The target is the damage-inducible protein DinB from Cytophagia.

Target sequence: MKERFTRLYEYNIWANNLFVDVLKSNVYKNEKITTLFHHIGNAQLIWLDRITHAEENVPGVWTEGSLPDAIKLVNRSSQRWLDFIYSQEEYEEVIKYKNSKGEAYENRISDILTHVANHGTHHRGQLATLLREEEITPPVSDFIFYVRT

Starting minibinder sequence: MTLEEFAAAYDEIIERIQQDPELMERYRSLMAAWEDNPGDPEAQDALWRFEREQGKSELYDKFVRSLQ

Here is the predicted structure of the unmutated complex.
């Protein structure tokens, strides 16, 4: 399980880095692009906080920032996820947490790990659409390249 | 829509799936296939088709439309 999730999150980082390269190399007018990339990092951090209880019931911070701020958030939260995966011995353990409304939920660690990576993949698809609307070629973060290598 | 509102709606969809054992079994099977091959278009399409049936695609679209 550990090796499988390490590989999944190494893929997640690789794909995010392809988007970083494109976002840094181009000028775009739609501010949603930076905001959406920043959201990938916000969501990664919020889910990690739910598992680790680093600050109990600390609300996720929806922040706006520069592209460098978003890149820093995504990179740091991704490294924290790899560190968690490395330190975790059991992946079928159920984690109990509360959402921002104080509602209690339960999720298996393995399901959470997949939800986080899948969430980032969904938003990268949306980023690709927004980039195309700006006439910027999105990165080939599909998918077939990573798996085939 | 705020990050908190998106997260709450996301949690609600996940909880609804978890409350139905047949849906949850399908979801875990699709997730496991995707985890094994995260770049595989077939695994990704199967997982996302299931999620679309459960309302996740609409949630993602609503969130992006609400960004500033």
């Amino acid at each position: 399980m550990k090796e499988r999730f390490t590989r999944l999150y190494e893929y997640n980082i690789w794909a995010n880095n392809l988007f970083v390269d494109v976002l840094k190399s181009n000028v775009y007018k739609n501010e949603k692009i930076t905001t959406l990339f920043h959201h990938i990092g916000n969501a990664q951090l919020i889910w990690l906080d739910r598992i680790t209880h680093a600050e109990e019931n600390v609300p996720g911070v929806w922040t706006e920032g520069s592209l460098p701020d978003a890149i820093k958030l995504v990179n740091r939260s991704s490294q924290r996820w790899l560190d968690f995966i490395y330190s975790q011995e059991e992946y079928e353990e159920v984690i109990k947490y509360k959402n921002s409304k104080g509602e209690a939920y339960e999720n298996r660690i393995s399901d959470i790990l997949t939800h986080v990576a899948n969430h980032g993949t969904h938003h990268r698809g949306q980023l690709a659409t927004l980039l195309r609307e700006e006439e910027i070629t999105p990165p080939v973060s599909d998918f077939i390249f990573y798996v085939r290598t | 829509m705020t990050l908190e509102e998106f997260a709450a709606a996301y949690d609600e969809i996940i909880e609804r799936i978890q409350q139905d054992p047949e849906l949850m079994e399908r979801y875990r099977s699709l997730m496991a296939a995707w985890e094994d091959n995260p770049g595989d278009p077939e695994a990704q399409d199967a997982l996302w088709r299931f999620e679309r049936e459960q309302g996740k695609s609409e949630l993602y679209d609503k969130f992006v439309r609400s960004l500033q």

All structures, and all judgments of whether a mutation strengthens, weakens or preserves binding, are computed rather than measured.

## Round 1: G39Y

Consider G39Y, which is predicted to bind far worse than the starting design. Binder G39 lies in a loop that only grazes target Y11, F143 and I144, and with tyrosine there the binder cannot be placed reliably. The ring may lack room, or the loop may need glycine's flexible backbone. The starting design remains the running best.

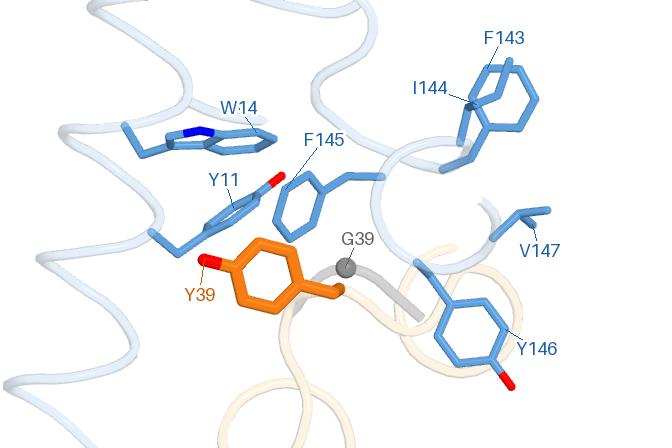
G39Y beside target Y11, F143 and I144, with the old side chain in gray, the new one in orange and target residues in blue. The close-ups each come from a single predicted structure, whose polar contacts are dashed; the discussion ignores those that don't recur across predictions.

## Round 2: M24R/W48T

For M24R/W48T, the prediction is much weaker binding. Binder W48 in helix 3 hydrogen-bonds to target N118 and H122 and rests against T121 and H122, while binder M24 in helix 2 just reaches target D111. The variant gives no dependable complex. Threonine is probably too short to replace the indole, although the arginine may also contribute.

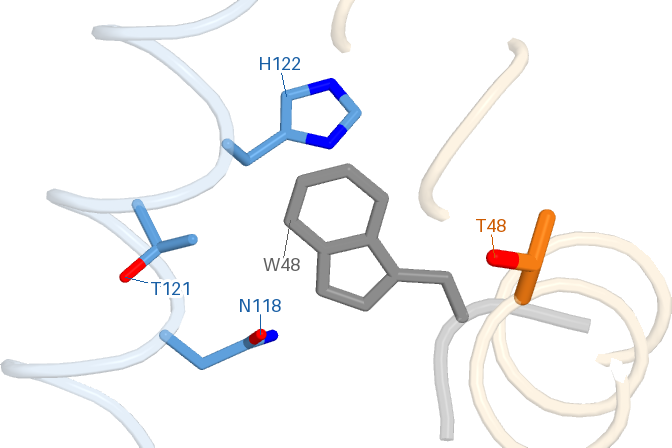
W48T with target N118, T121 and H122.

## Round 3: V64Q

The V64Q variant is expected to bind the target far worse. Binder V64 in helix 4 sits against target L36 and Q126, and its backbone hydrogen-bonds to target K32. Glutamine leaves the binding mode unresolved, suggesting that a longer, polar side chain suits the surface around target L36 poorly.

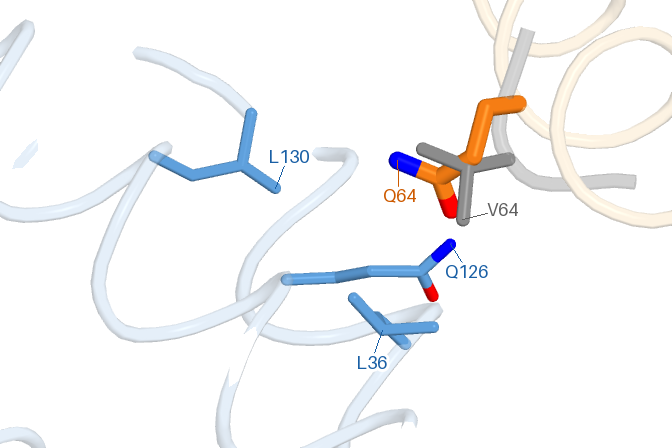
V64Q with target L36, Q126 and L130.

## Round 4: D61H/F63G

Modeling suggests that, upon D61H/F63G, the binder loses much of its affinity. In helix 4, binder F63 contacts target H39 and H123, whereas binder D61 only brushes target Q126. No trustworthy arrangement emerges for the variant. Glycine removes the ring and tends to destabilize helices, a plausible cause that cannot be separated from D61H.

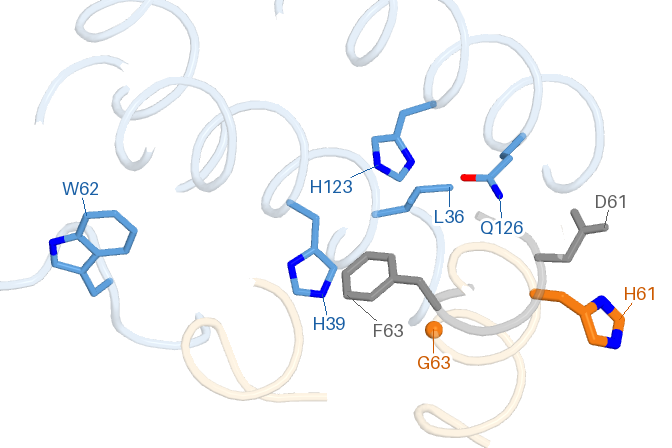
F63G and D61H with target L36, H39, H123 and Q126.

## Round 5: F6I/E35A

Consider F6I/E35A, which improves predicted binding. In helix 1, binder F6 lies against target H39 and H119, while isoleucine makes no lasting contact. In helix 2, binder E35 touches target F5 and hydrogen-bonds to T114, while alanine meets target R4 instead.

Elsewhere, binder D11 exchanges a salt bridge with target R50 for a hydrogen bond to target N99. Binder Y10 shifts its hydrogen bond from the backbone of target H115 to the side chain, and binder I14 loses contact with that histidine. These mixed changes do not readily explain the gain, and neither mutation can be credited alone. Both enter the running best.

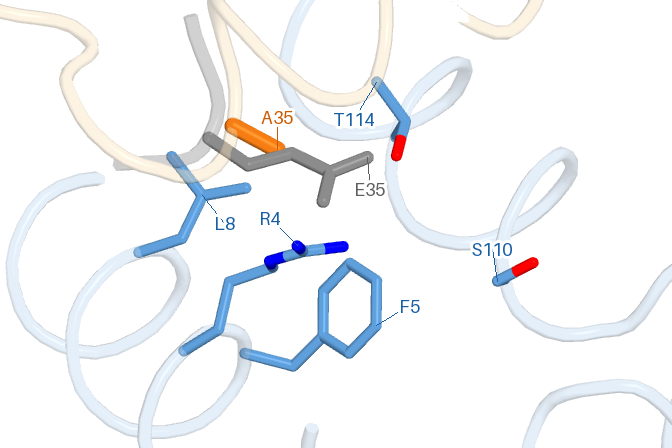
E35A with target R4, F5 and T114.

## Round 6: M31L

For M31L, the computed result is a large loss of binding. Binder M31 in helix 2 spans target D111 and T114, but leucine reaches only T114. Binder R28 also loses a hydrogen bond to target S110. Although both side chains are hydrophobic, the longer, unbranched methionine seems to follow this surface better, and it is retained.

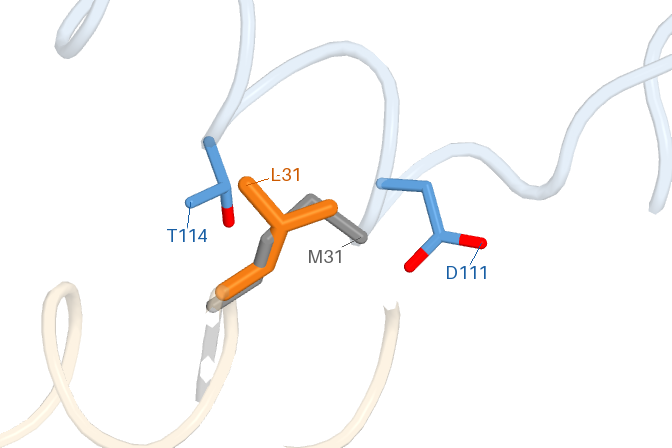
M31L with target D111 and T114.

## Round 7: R65E

The R65E variant is predicted to bind about as well as the running best. Either side chain at this helix 4 position only skirts target K32, and the one addition is a contact between binder D36 and target R4. The site is probably too peripheral for an opposite charge near the lysine to matter. The mutation is not carried forward.

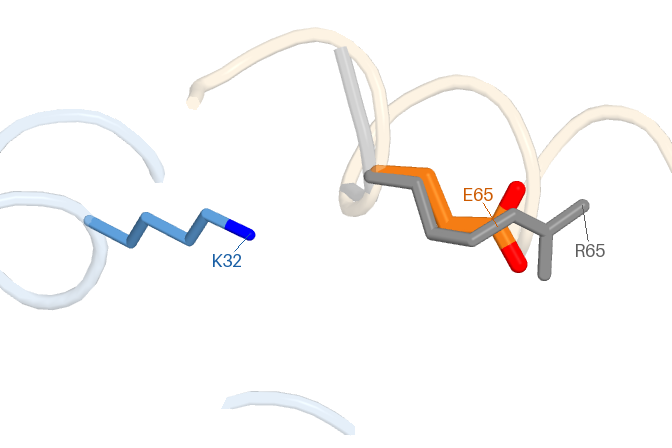
R65E with target K32.

## Round 8: A35E/L67A

Modeling suggests that affinity falls sharply upon A35E/L67A. Binder A35 contacts target R4, and binder L67, in the terminal loop, covers target K32, T35 and L36. The variant cannot be positioned with confidence. Because the starting design accommodates E35, losing the leucine's hydrophobic bulk is the likelier cause, though it is not tested alone.

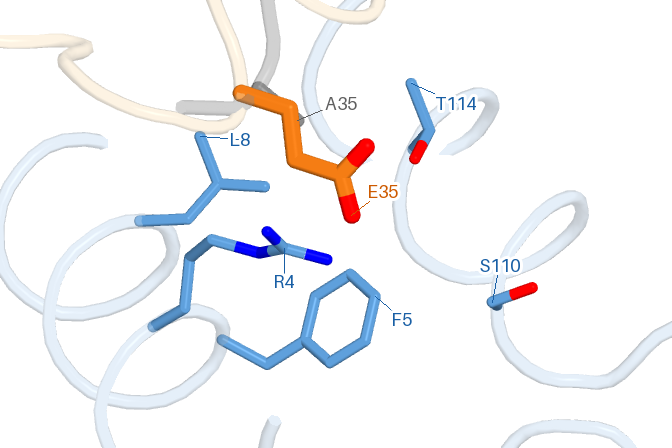
A35E with target R4, F5 and T114.

## Round 9: L3D

Consider L3D, which is expected to improve binding. In the running best, L3 in helix 1 touches only target W62. Aspartate keeps that contact, settles against target N42 and hydrogen-bonds to both H39 and N42. A short carboxylate appears to make use of polar partners that leucine cannot bond with.

Along the same helix, binder E4 meets target S100, binder Y10 meets target W47, and binder D11 regains its salt bridge with target R50. L3D joins F6I/E35A in the running best.

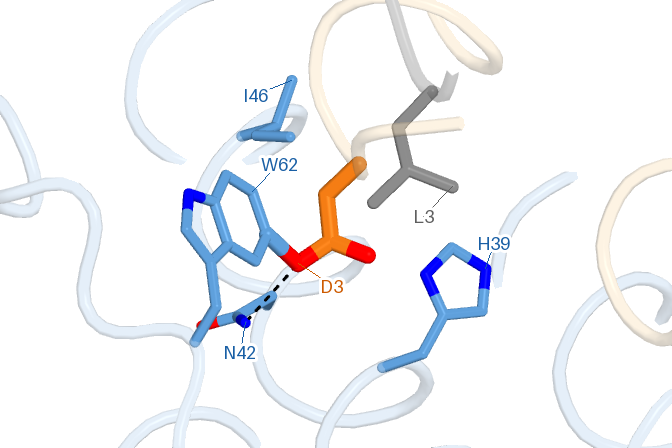
L3D, with the old binder laid onto the new pose, beside target H39, N42, I46 and W62.

## Round 10: I13V/Q18R

For I13V/Q18R, both in helix 1, predicted binding is far poorer. Binder position 13 has no persistent target contact with either residue. Binder Q18 hydrogen-bonds to target N107 and the backbone of E106, whereas arginine hardly engages them. Binder D3 also loses its bonds to target H39 and N42, although binder F63 gains contact with target H123. The lost hydrogen bonds offer a likely explanation, but an effect of valine within the binder remains possible.

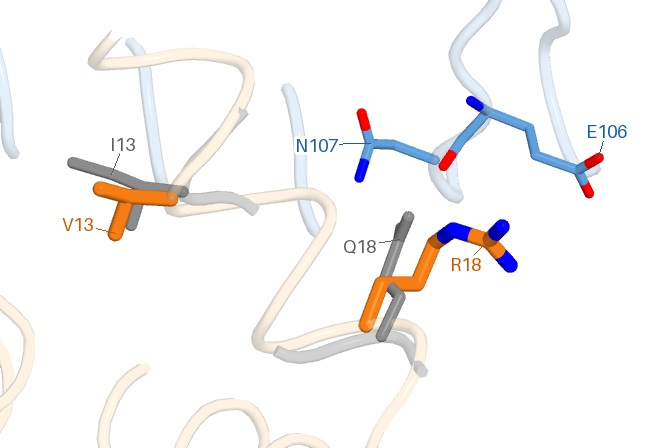
Q18R and I13V with target E106 and N107.

## Round 11: D3L/L47K

The D3L/L47K variant is computed to bind much more weakly. Leucine at binder position 3 gives up target H39 and N42, keeping only W62. In helix 3, lysine turns the marginal contact between binder L47 and target N118 into a hydrogen bond. The binder also shifts, and helix 1 loses contacts with target W47, Y97 and S100. Undoing L3D probably explains part of the drop, and the lysine may add to it despite its new bond.

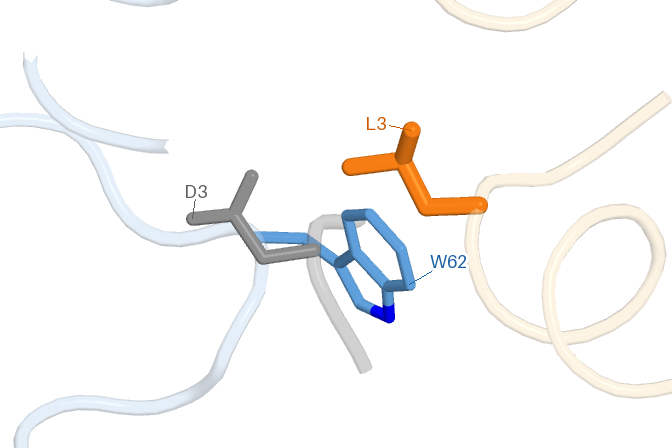
D3L, with the old binder laid onto the new pose, beside target W62.

## Round 12: Y10F/W34Y

Modeling suggests that, upon Y10F/W34Y, the binder loses affinity. Binder Y10 in helix 1 leans on target W47 and H115, while phenylalanine holds neither. In helix 2, binder W34 covers target L8, T114, A117, N118 and T121. Tyrosine keeps most of this patch and hydrogen-bonds to T121 and the A117 backbone.

Binder W48 and E51 gain bonds to target H122, but binder D3 loses those to target H39 and N42. A loosened helix 1 may outweigh the gains, and neither mutation is kept.

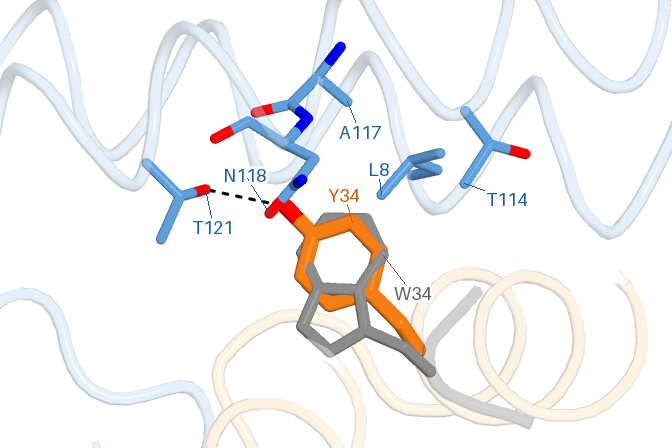
W34Y with target L8, T114, A117, N118 and T121.

## Round 13: F63L

Consider F63L, which greatly weakens predicted binding. Binder F63 lies against target L36 and H39, whereas leucine contacts target H39 and H123. Binder Y10 also parts from target W47, and binder Q18 loses its bond to target N107. The broad aromatic ring may seat the binder in a way that a smaller hydrophobic group cannot, consistent with the glycine in round 4.

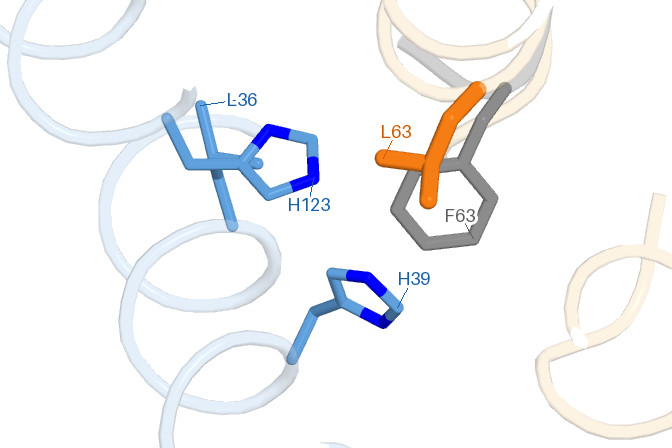
F63L with target L36, H39 and H123.

## Round 14: D36L/V64A

For D36L/V64A, a steep decline in binding is expected. Binder D36 in helix 2 forms a salt bridge with target R4. Leucine replaces it with an uncharged contact and adds a backbone hydrogen bond to target R7. Alanine at binder position 64 loses target L36 and scarcely reaches K32 and Q126. Either the lost charge pair or the lost packing could be responsible.

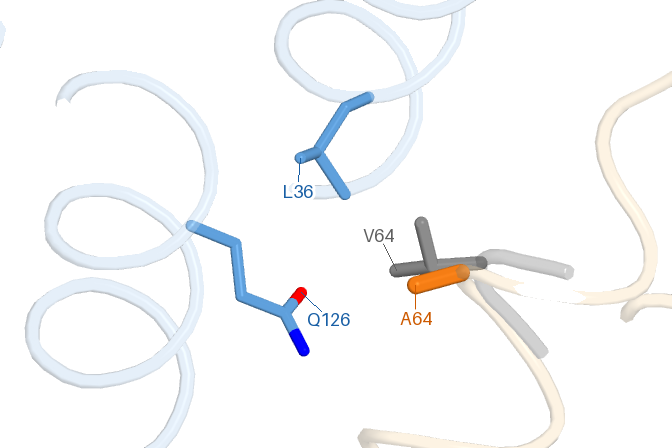
V64A with target L36 and Q126.

## Round 15: A7F

The A7F variant is predicted to bind about as well as the running best. Binder A7 in helix 1 touches target I46, and phenylalanine extends this to target H39, N42 and A43. Binder E4 gains a hydrogen bond to target S100, while binder D11 loses one to target Y97. There appears to be room for the ring, but the added contact brings no clear benefit, and alanine stays.

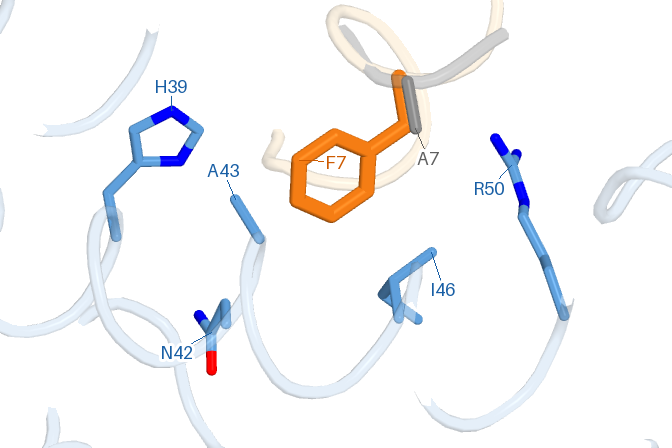
A7F with target H39, N42, A43 and I46.

## Round 16: I6F/Y10E

Modeling suggests that, upon I6F/Y10E, the binder gains affinity. Binder I6 only grazes target H39, while the restored phenylalanine lies against both H39 and H119. Glutamate at binder position 10 gives up tyrosine's contact with target W47 but stays against target H115 and hydrogen-bonds to it. Binder A8 also meets target K101, and binder D11 loses its bond to target Y97.

A ring and a carboxylate may together suit this histidine-rich surface, though their separate contributions are unknown. Both enter the running best.

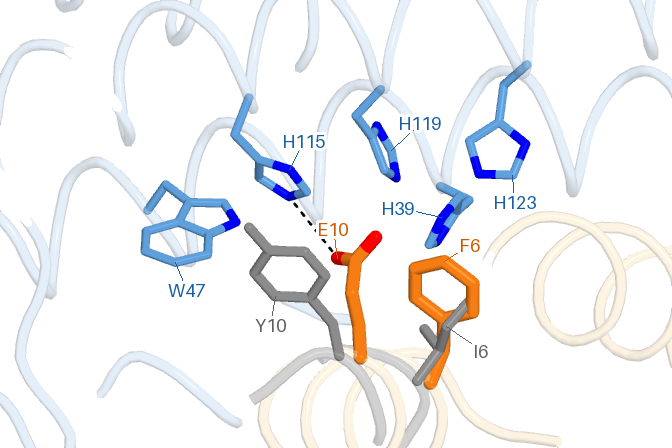
Y10E and I6F with target H39, W47, H115 and H119.

## Round 17: W34Y/V64W

Consider W34Y/V64W, which is computed to worsen binding severely. Tyrosine at binder position 34 hydrogen-bonds to target T121 but loses tryptophan's contacts with target L8 and A117. Tryptophan at binder position 64 keeps target Q126 and reaches L130, at the cost of L36 and the backbone bond to K32. Binder D61 also loses its bond to target Q126. Poorer hydrophobic fit at either site could explain the result, and neither mutation is retained.

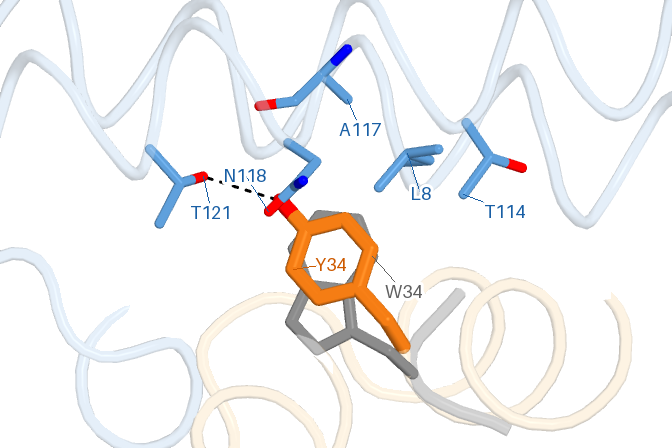
W34Y with target L8, T114, A117, N118 and T121.

## The best design and what the target favors

The best design overall comes from round 16 and is predicted to bind far better than the start. It carries L3D/Y10E/E35A, with position 6 back to phenylalanine.

Final sequence: MTDEEFAAAEDEIIERIQQDPELMERYRSLMAAWADNPGDPEAQDALWRFEREQGKSELYDKFVRSLQ

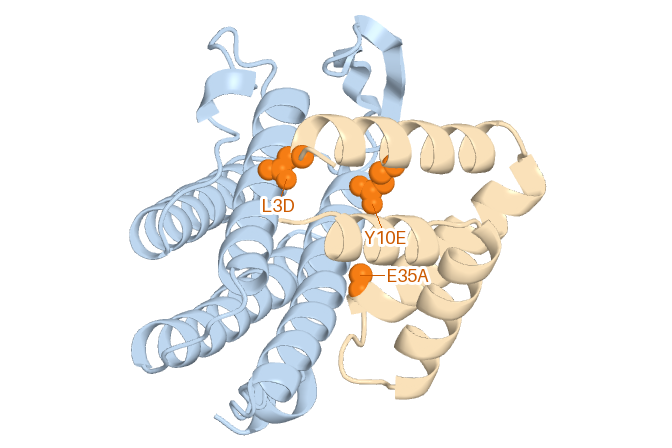
The final complex, with the target in pale blue, the binder in pale orange and the side chains that differ from the start as orange spheres.

Along binder helix 1, the predictions favor side chains that make specific polar contacts. The clearest case is D3, which bonds to target H39 and N42. Binder E10, facing target H115, is favored together with aromatic F6. Binder D11 pairs with target R50 and N99, and the amide of binder Q18 with target E106 and N107.

Elsewhere the predictions favor hydrophobic side chains of the right shape, most directly a flexible methionine at binder position 31, an aromatic ring at 63 and a compact valine at 64. Paired mutations lend weaker support to binder W34 and W48 around target N118 and T121, binder L67 beside target L36, and a small A35 and acidic D36 near target R4.

The predictions argue against tyrosine in place of binder G39, leucine at 31 or 63, and glutamine at 64, where alanine and tryptophan also occur only in much poorer variants. Extra bulk at 7 and charge reversal at 65 offer no predicted advantage, and a new hydrogen bond is not enough to favor a variant that gives up established contacts.